# Mutating a minibinder against Lactobacillus thioredoxin

The starting design is a 92-residue minibinder that lays a short strand alongside a strand of its target, the thiol reductase thioredoxin of Lactobacillus. Every verdict on binding comes from a predicted interface: structures and outcomes are computed, not measured.

Target sequence: MNAKKADHLFTKKDRKDRYLYIGRPTCYYCRQYSPVLKDFSKLIKHKLYYLDVSASSKNDSYAFDVLQIPGTPTVMRINNGDVANAWVGGGKSASELYSFLKNN

Starting binder: MSYAEEMERRAREFLERYGIDKEKLASMSVRELREALEEELRKLGIRAKVPSIAVGDSPEYSLAAMIAWILGRGVSEETVKTVLSRIAERLD

Predicted structure:
Amino acid sequence: MNAKKADHLFTKKDRKDRYLYIGRPTCYYCRQYSPVLKDFSKLIKHKLYYLDVSASSKNDSYAFDVLQIPGTPTVMRINNGDVANAWVGGGKSASELYSFLKNN
Amino acid sequence: MSYAEEMERRAREFLERYGIDKEKLASMSVRELREALEEELRKLGIRAKVPSIAVGDSPEYSLAAMIAWILGRGVSEETVKTVLSRIAERLD
Repeated sequence: MNAKKADHLFTKKDRKDRYLYIGRPTCYYCRQYSPVLKDFSKLIKHKLYYLDVSASSKNDSYAFDVLQIPGTPTVMRINNGDVANAWVGGGKSASELYSFLKNN
Repeated sequence: MSYAEEMERRAREFLERYGIDKEKLASMSVRELREALEEELRKLGIRAKVPSIAVGDSPEYSLAAMIAWILGRGVSEETVKTVLSRIAERLD
């Protein structure tokens, strides 16, 4: 998805959780985390949205300048127009990631 | 240097500048850090929602990430310095 579509996730005020993965294909930790994210997408039973920061300068600036992510990979839970929480760096299993994002 | 490494360096600089005990900080969860930030901001009349941003298992890096978020939402650097000083006092 591009930056405009990612920004649209923050216009939803229906109090439903949405999940955004921010990464890039050349990132070592992102590549290592890919299998976990596949399993995580099954746990959330909804679409895991993906913003590739390497796809354009607009995607890069949206992720780092607007959303202020500290690095990649980042997985965030979005609720009611805001970032509710985020996990950065990979390493958590799919269930650990889900539990963290739901309970923090 | 990766972005994560640069954020960790910035977090160490913040901790040193404000005298925050790294070992006491390591005992705090990301939720506890977020709540402390929100409480000190509220005392200054700022009702900001701070997301729980966890960066690996590093409370220093996580604190730095939440501070970056707060700055990006328009809170002044002077206000952030005051908040961090008050958090440092609470940890002593």

Binder Ser52, Ala54 and Gly56 form backbone hydrogen bonds with target Ala84, Ala86 and Val88. Binder Tyr3, Met7, Val55 and Ala65 gather around target Pro70, while binder Trp69 rests against target Leu67 and Val83. Each step mutates the reference, the best design so far, and is judged against it.

## Step 1: Y3R/A68Q

Binder Tyr3 lies against target Phe64, Pro70 and Gly71; binder Ala68 grazes target Gln68. How does Y3R/A68Q alter recognition of the target?

Predicted recognition improves, and both mutations enter the reference. Arg3 keeps target Phe64 and forms salt bridges with target Asp60 and Asp65, while the new glutamine makes little contact. Charge pairing may help, though neither mutation is tested alone.

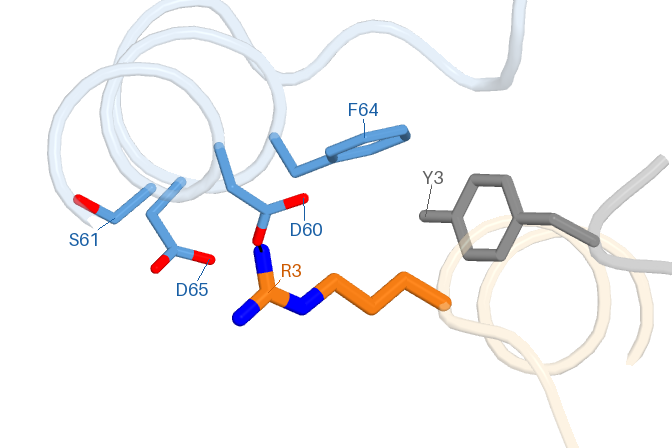
Y3R, with the old side chain gray, the new one orange, and target Asp60, Ser61, Phe64 and Asp65 blue. Only one of the repeated predictions is pictured each time, with dashes for its possible hydrogen bonds; some don't hold up in repeat predictions, and the text doesn't count them.

## Step 2: R3D/W69F

Binder Arg3 pairs with target Asp60 and Asp65; binder Trp69 covers target Leu67 and Val83. Is R3D/W69F a gain, a loss or neutral for binding?

Neutral in the prediction, so the reference stays. Asp3 finds target Arg24 and Thr72, Phe69 makes only glancing contacts, and binder Arg73 pairs with target Asp82. The new polar contacts may offset those lost.

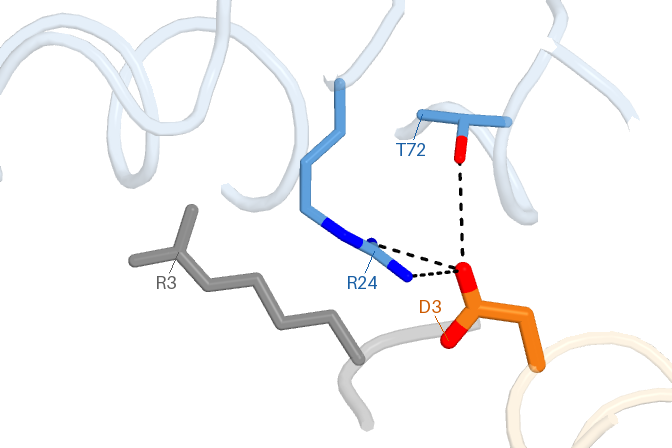
R3D with target Arg24 and Thr72.

## Step 3: K49Q/A65R

Binder Lys49 brushes target Asp82, and binder Ala65 sits against target Pro70. Is K49Q/A65R going to bind worse?

Yes, it is predicted to bind far worse, and cannot be placed reliably on the target. A long, charged arginine may not fit beside target Pro70, although K49Q could contribute.

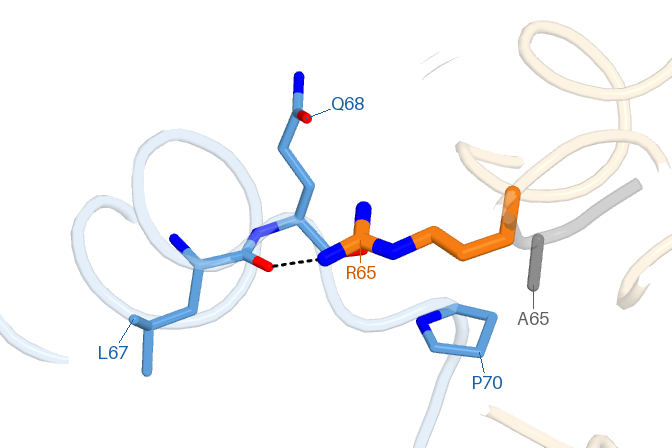
A65R with target Leu67, Gln68 and Pro70.

## Step 4: W69F

Binder Trp69 leans on target Leu67 and Val83. Is W69F alone worth pursuing?

Not for predicted binding, which is about unchanged. Phe69 retains target Val83, binder Arg73 gains a salt bridge to target Asp82, and binder Ser52 loses its bond to target Ala84. A smaller aromatic ring seems sufficient, but the reference keeps tryptophan.

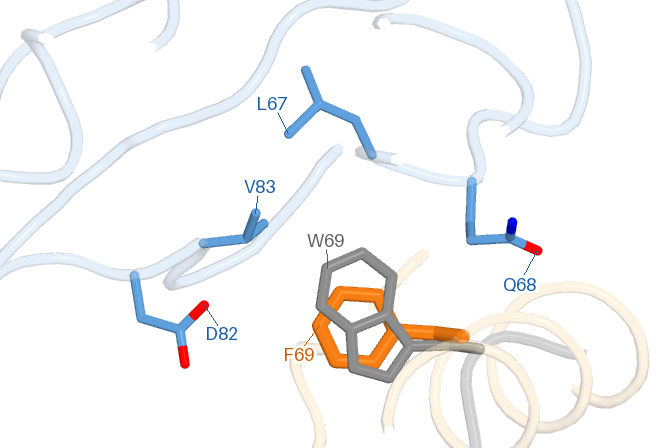
W69F with target Leu67, Gln68, Asp82 and Val83.

## Step 5: R3K/V55L

Binder Arg3 meets target Asp60, Phe64 and Asp65; binder Val55 touches target Pro70 and Val88. Does R3K/V55L enhance binding?

No, it reduces predicted binding. Lys3 keeps only target Phe64, and Leu55 only target Val88. Both swaps preserve chemical class, which suggests that shape matters at one or both sites.

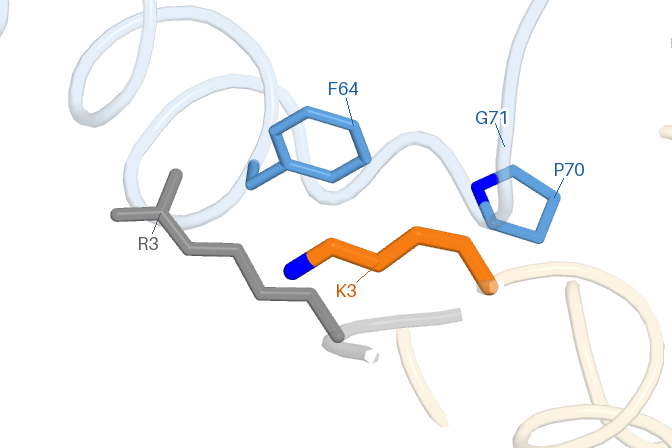
R3K with target Phe64, Pro70 and Gly71.

## Step 6: M7E/A54I

Binder Met7 skims target Ile69. Binder Ala54, on the paired strand, nestles against target Trp87 and Phe100. What does M7E/A54I do to recognition?

Modelled recognition worsens sharply, leaving no dependable pose. Branched isoleucine may crowd the aromatic rings, or glutamate may sit poorly beside a nonpolar patch.

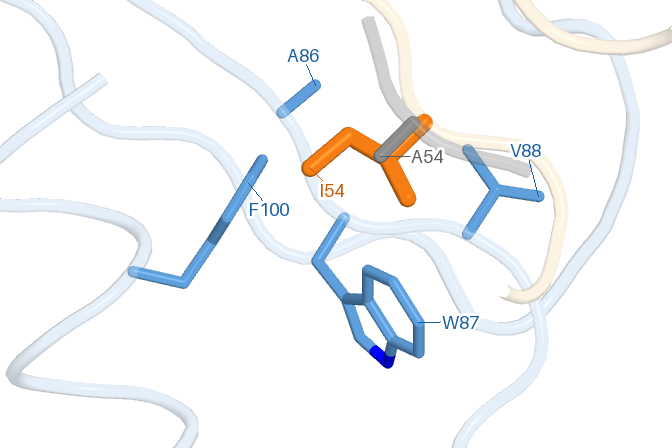
A54I with target Ala86, Trp87, Val88 and Phe100.

## Step 7: R3Y/G56V

Binder Arg3 bridges to target Asp60 and Asp65, and binder Gly56 bonds to the backbone of target Val88. Does R3Y/G56V count as gain, loss or neutral?

A large predicted loss. Tyr3 returns to target Pro70 and Gly71, Val56 trades the backbone bond for contact with target Gly89, and binder Ser52 releases target Ala84. Since the starting design accommodates tyrosine with these bonds intact, valine plausibly disturbs the pairing.

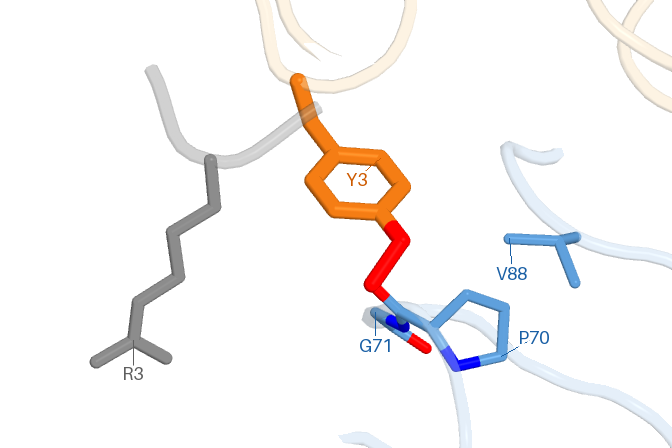
R3Y with target Pro70, Gly71 and Val88.

## Step 8: A65V

Binder Ala65 abuts target Pro70. Will A65V bind the target worse?

Yes, according to the model. Val65 still meets target Pro70, and binder Gln68 gains a hydrogen bond to target Gln68, but binder Val55 loses the proline. The added bulk probably displaces a useful neighbour.

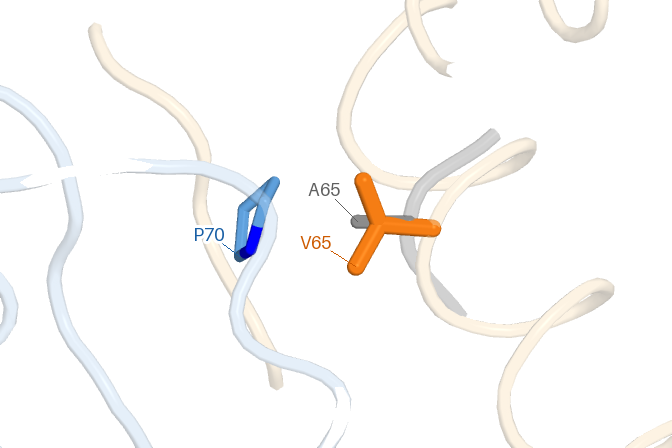
A65V with target Pro70.

## Step 9: V55F

Binder Val55 fits against target Pro70 and Val88. Is V55F worth taking further?

No, it is expected to bind worse. Phe55 touches the same residues, so the contacts do not explain the decline; the ring may simply be too large.

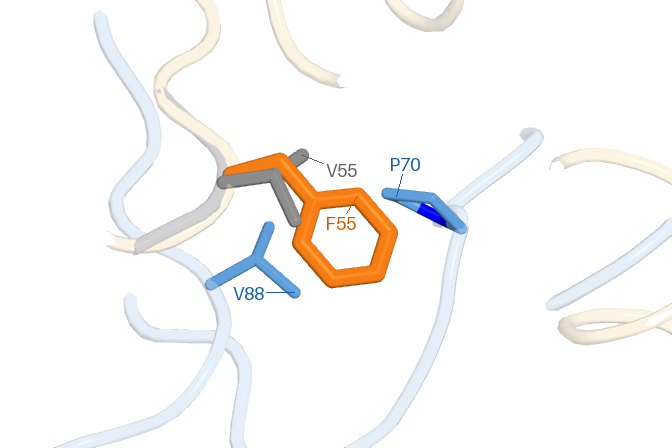
V55F with target Pro70 and Val88.

## Step 10: R31E

Binder Arg31 hydrogen-bonds to the backbone of target Asn103. Does R31E strengthen binding?

No, computed binding weakens. Glu31 only grazes target Asn104, and binder Ser52 loses contact with that residue. A likely reason is that glutamate cannot replace arginine as a donor to a backbone carbonyl.

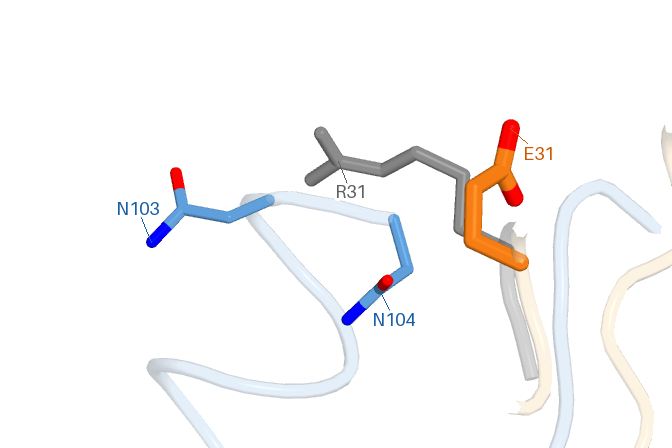
R31E with target Asn103 and Asn104.

## Step 11: S52E/A54L

Binder Ser52 and Ala54 pair with the target backbone at Ala84, Ala86 and Val88. How does S52E/A54L affect recognition?

Predicted recognition becomes far worse, and no trustworthy pose emerges. As in step 6, a larger residue at binder position 54 may obstruct pairing, though neither step isolates it.

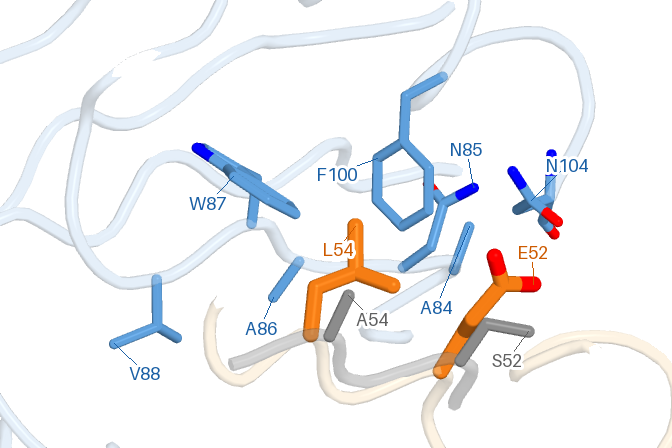
S52E/A54L with target Ala84 through Val88, Phe100 and Asn104.

## Step 12: P51Y/I53V

Binder Pro51 contacts target Val83, and binder Ile53 contacts target Ala86. Gain, loss or neutral for P51Y/I53V?

A predicted loss. Tyr51 reaches target Val83 and Ala86, but Val53 makes only faint contact and binder Ser52 loses its bond to target Ala84. Together the mutations may seat the strand less snugly.

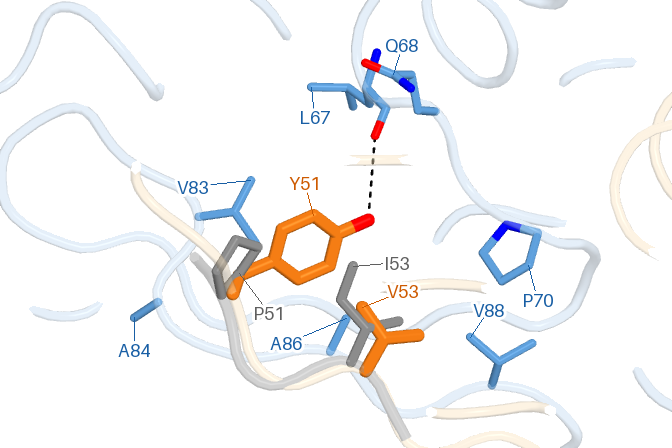
P51Y/I53V with target residues including Pro70, Val83, Ala84, Ala86 and Val88.

## Step 13: G72T

Binder Gly72 scarcely reaches target Gln68. Is G72T going to bind worse?

No, about equally in the model, and it is not kept. Thr72 settles against target Gln68 and binder Arg73 pairs with target Asp82, while binder Ala65 leaves target Pro70. These changes may cancel.

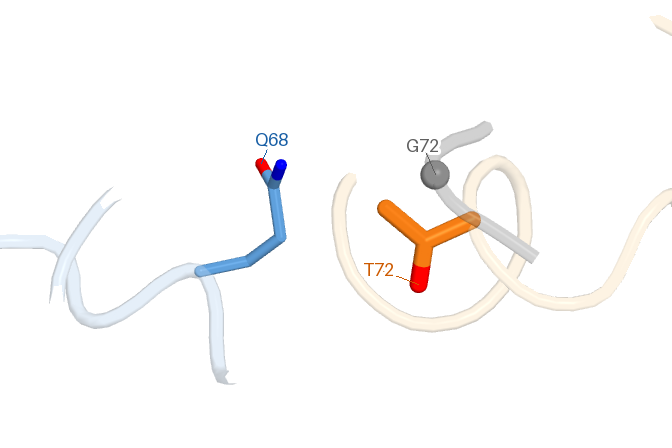
G72T with target Gln68.

## Step 14: A4R/S52M

Binder Ala4 touches target Pro70; binder Ser52 bonds to target Ala84 and Ala86 and touches target Asn104. Does A4R/S52M merit pursuit?

Not for binding, which is predicted to stay level, so the reference stands. Arg4 meets target Tyr29 instead. Met52 loses the target Ala84 bond but reaches target Phe100, and binder Arg31 bonds to target Asn104, perhaps compensating.

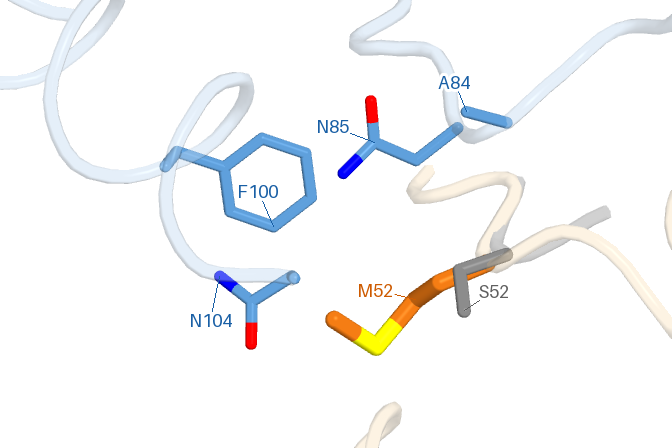
S52M with target Ala84, Asn85, Phe100 and Asn104.

## Step 15: R31Y/S52H

Binder Arg31 bonds to target Asn103, and binder Ser52 lies against target Asn104. Does R31Y/S52H enhance binding?

No, modelled binding falls. His52 preserves the strand pairing and contacts target Asn85 and Phe100, while Tyr31 merely brushes target Asn104. Step 10 suggests that losing the arginine's hydrogen bond contributes.

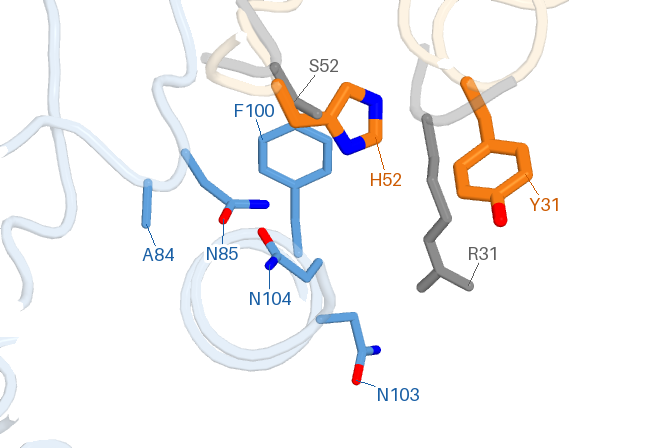
R31Y/S52H with target Ala84, Asn85, Phe100, Asn103 and Asn104.

## Step 16: R12K/R34K

Binder Arg12 and Arg34 have no lasting contact with the target. How does R12K/R34K change recognition?

Predicted recognition improves, and both mutations join the reference. Neither lysine engages the target steadily, but binder Val30 now touches target Phe100 and Asn104, and binder Arg31 also meets that asparagine. Any effect seems indirect, perhaps a small shift of the binder's third helix.

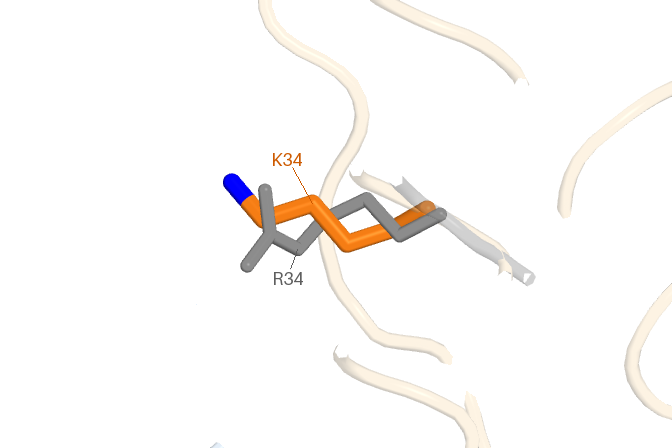
R34K, with no target residue near enough to draw.

## Step 17: Q68M

Binder Gln68 hydrogen-bonds to the target's own Gln68. Is Q68M a gain, a loss or neutral?

A large predicted gain, and it is carried forward. Met68 has a backbone hydrogen bond with target Gln68, to which binder Arg73 now also bonds. Target Pro70 gains packing from binder Arg3 and a backbone bond with binder Ala4, but loses binder Ala65. Binder Arg3 also gives up target Asp60, and binder Val30 leaves target Asn104. Flexible, nonpolar methionine may let the helices settle better around this target loop.

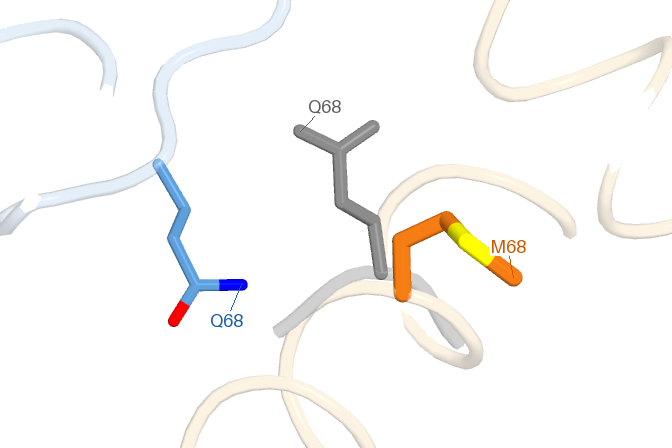
Q68M with target Gln68.

## Which design comes out best?

The best is the design from step 17, carrying Y3R/R12K/R34K/A68M relative to the start. It is predicted to bind far better than the starting design, and its interface is modelled with confidence.

Its sequence: MSRAEEMERRAKEFLERYGIDKEKLASMSVRELKEALEEELRKLGIRAKVPSIAVGDSPEYSLAAMIMWILGRGVSEETVKTVLSRIAERLD

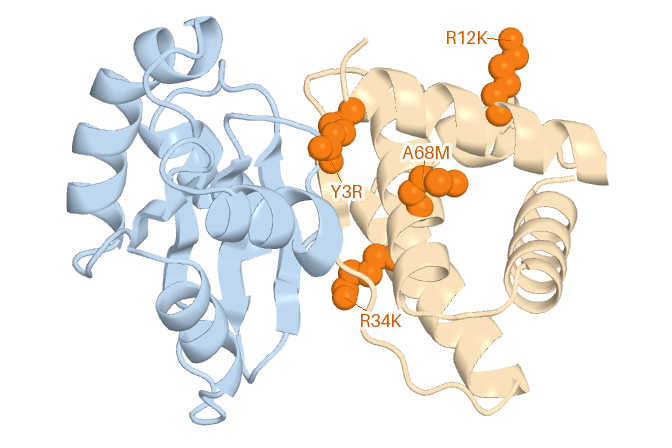
The whole complex, with the target pale blue, the binder pale orange and side chains that differ from the start as orange spheres.

## What does this target want from a binder?

The predictions favor backbone pairing between binder positions 52, 54 and 56 and target Ala84, Ala86 and Val88. They prefer compact residues at binder Ala54, Val55 and Gly56, and at binder Ala65 near target Pro70. Every variant enlarging one of these fares worse, although only positions 55 and 65 are tested alone. Binder position 52 appears more forgiving, accepting methionine alongside A4R.

Around the strand, the predictions favor methionine over glutamine at binder position 68, an aromatic ring at 69 against target Val83, and arginine at 31 to reach the backbone of target Asn103. Binder Arg3 ends up against target Phe64 and Pro70, and its earlier salt bridges appear dispensable. Lysines at binder positions 12 and 34 are favored as a pair, without steady contact. What the models discourage is crowding the paired strand or target Pro70, and giving up the arginine at binder position 31.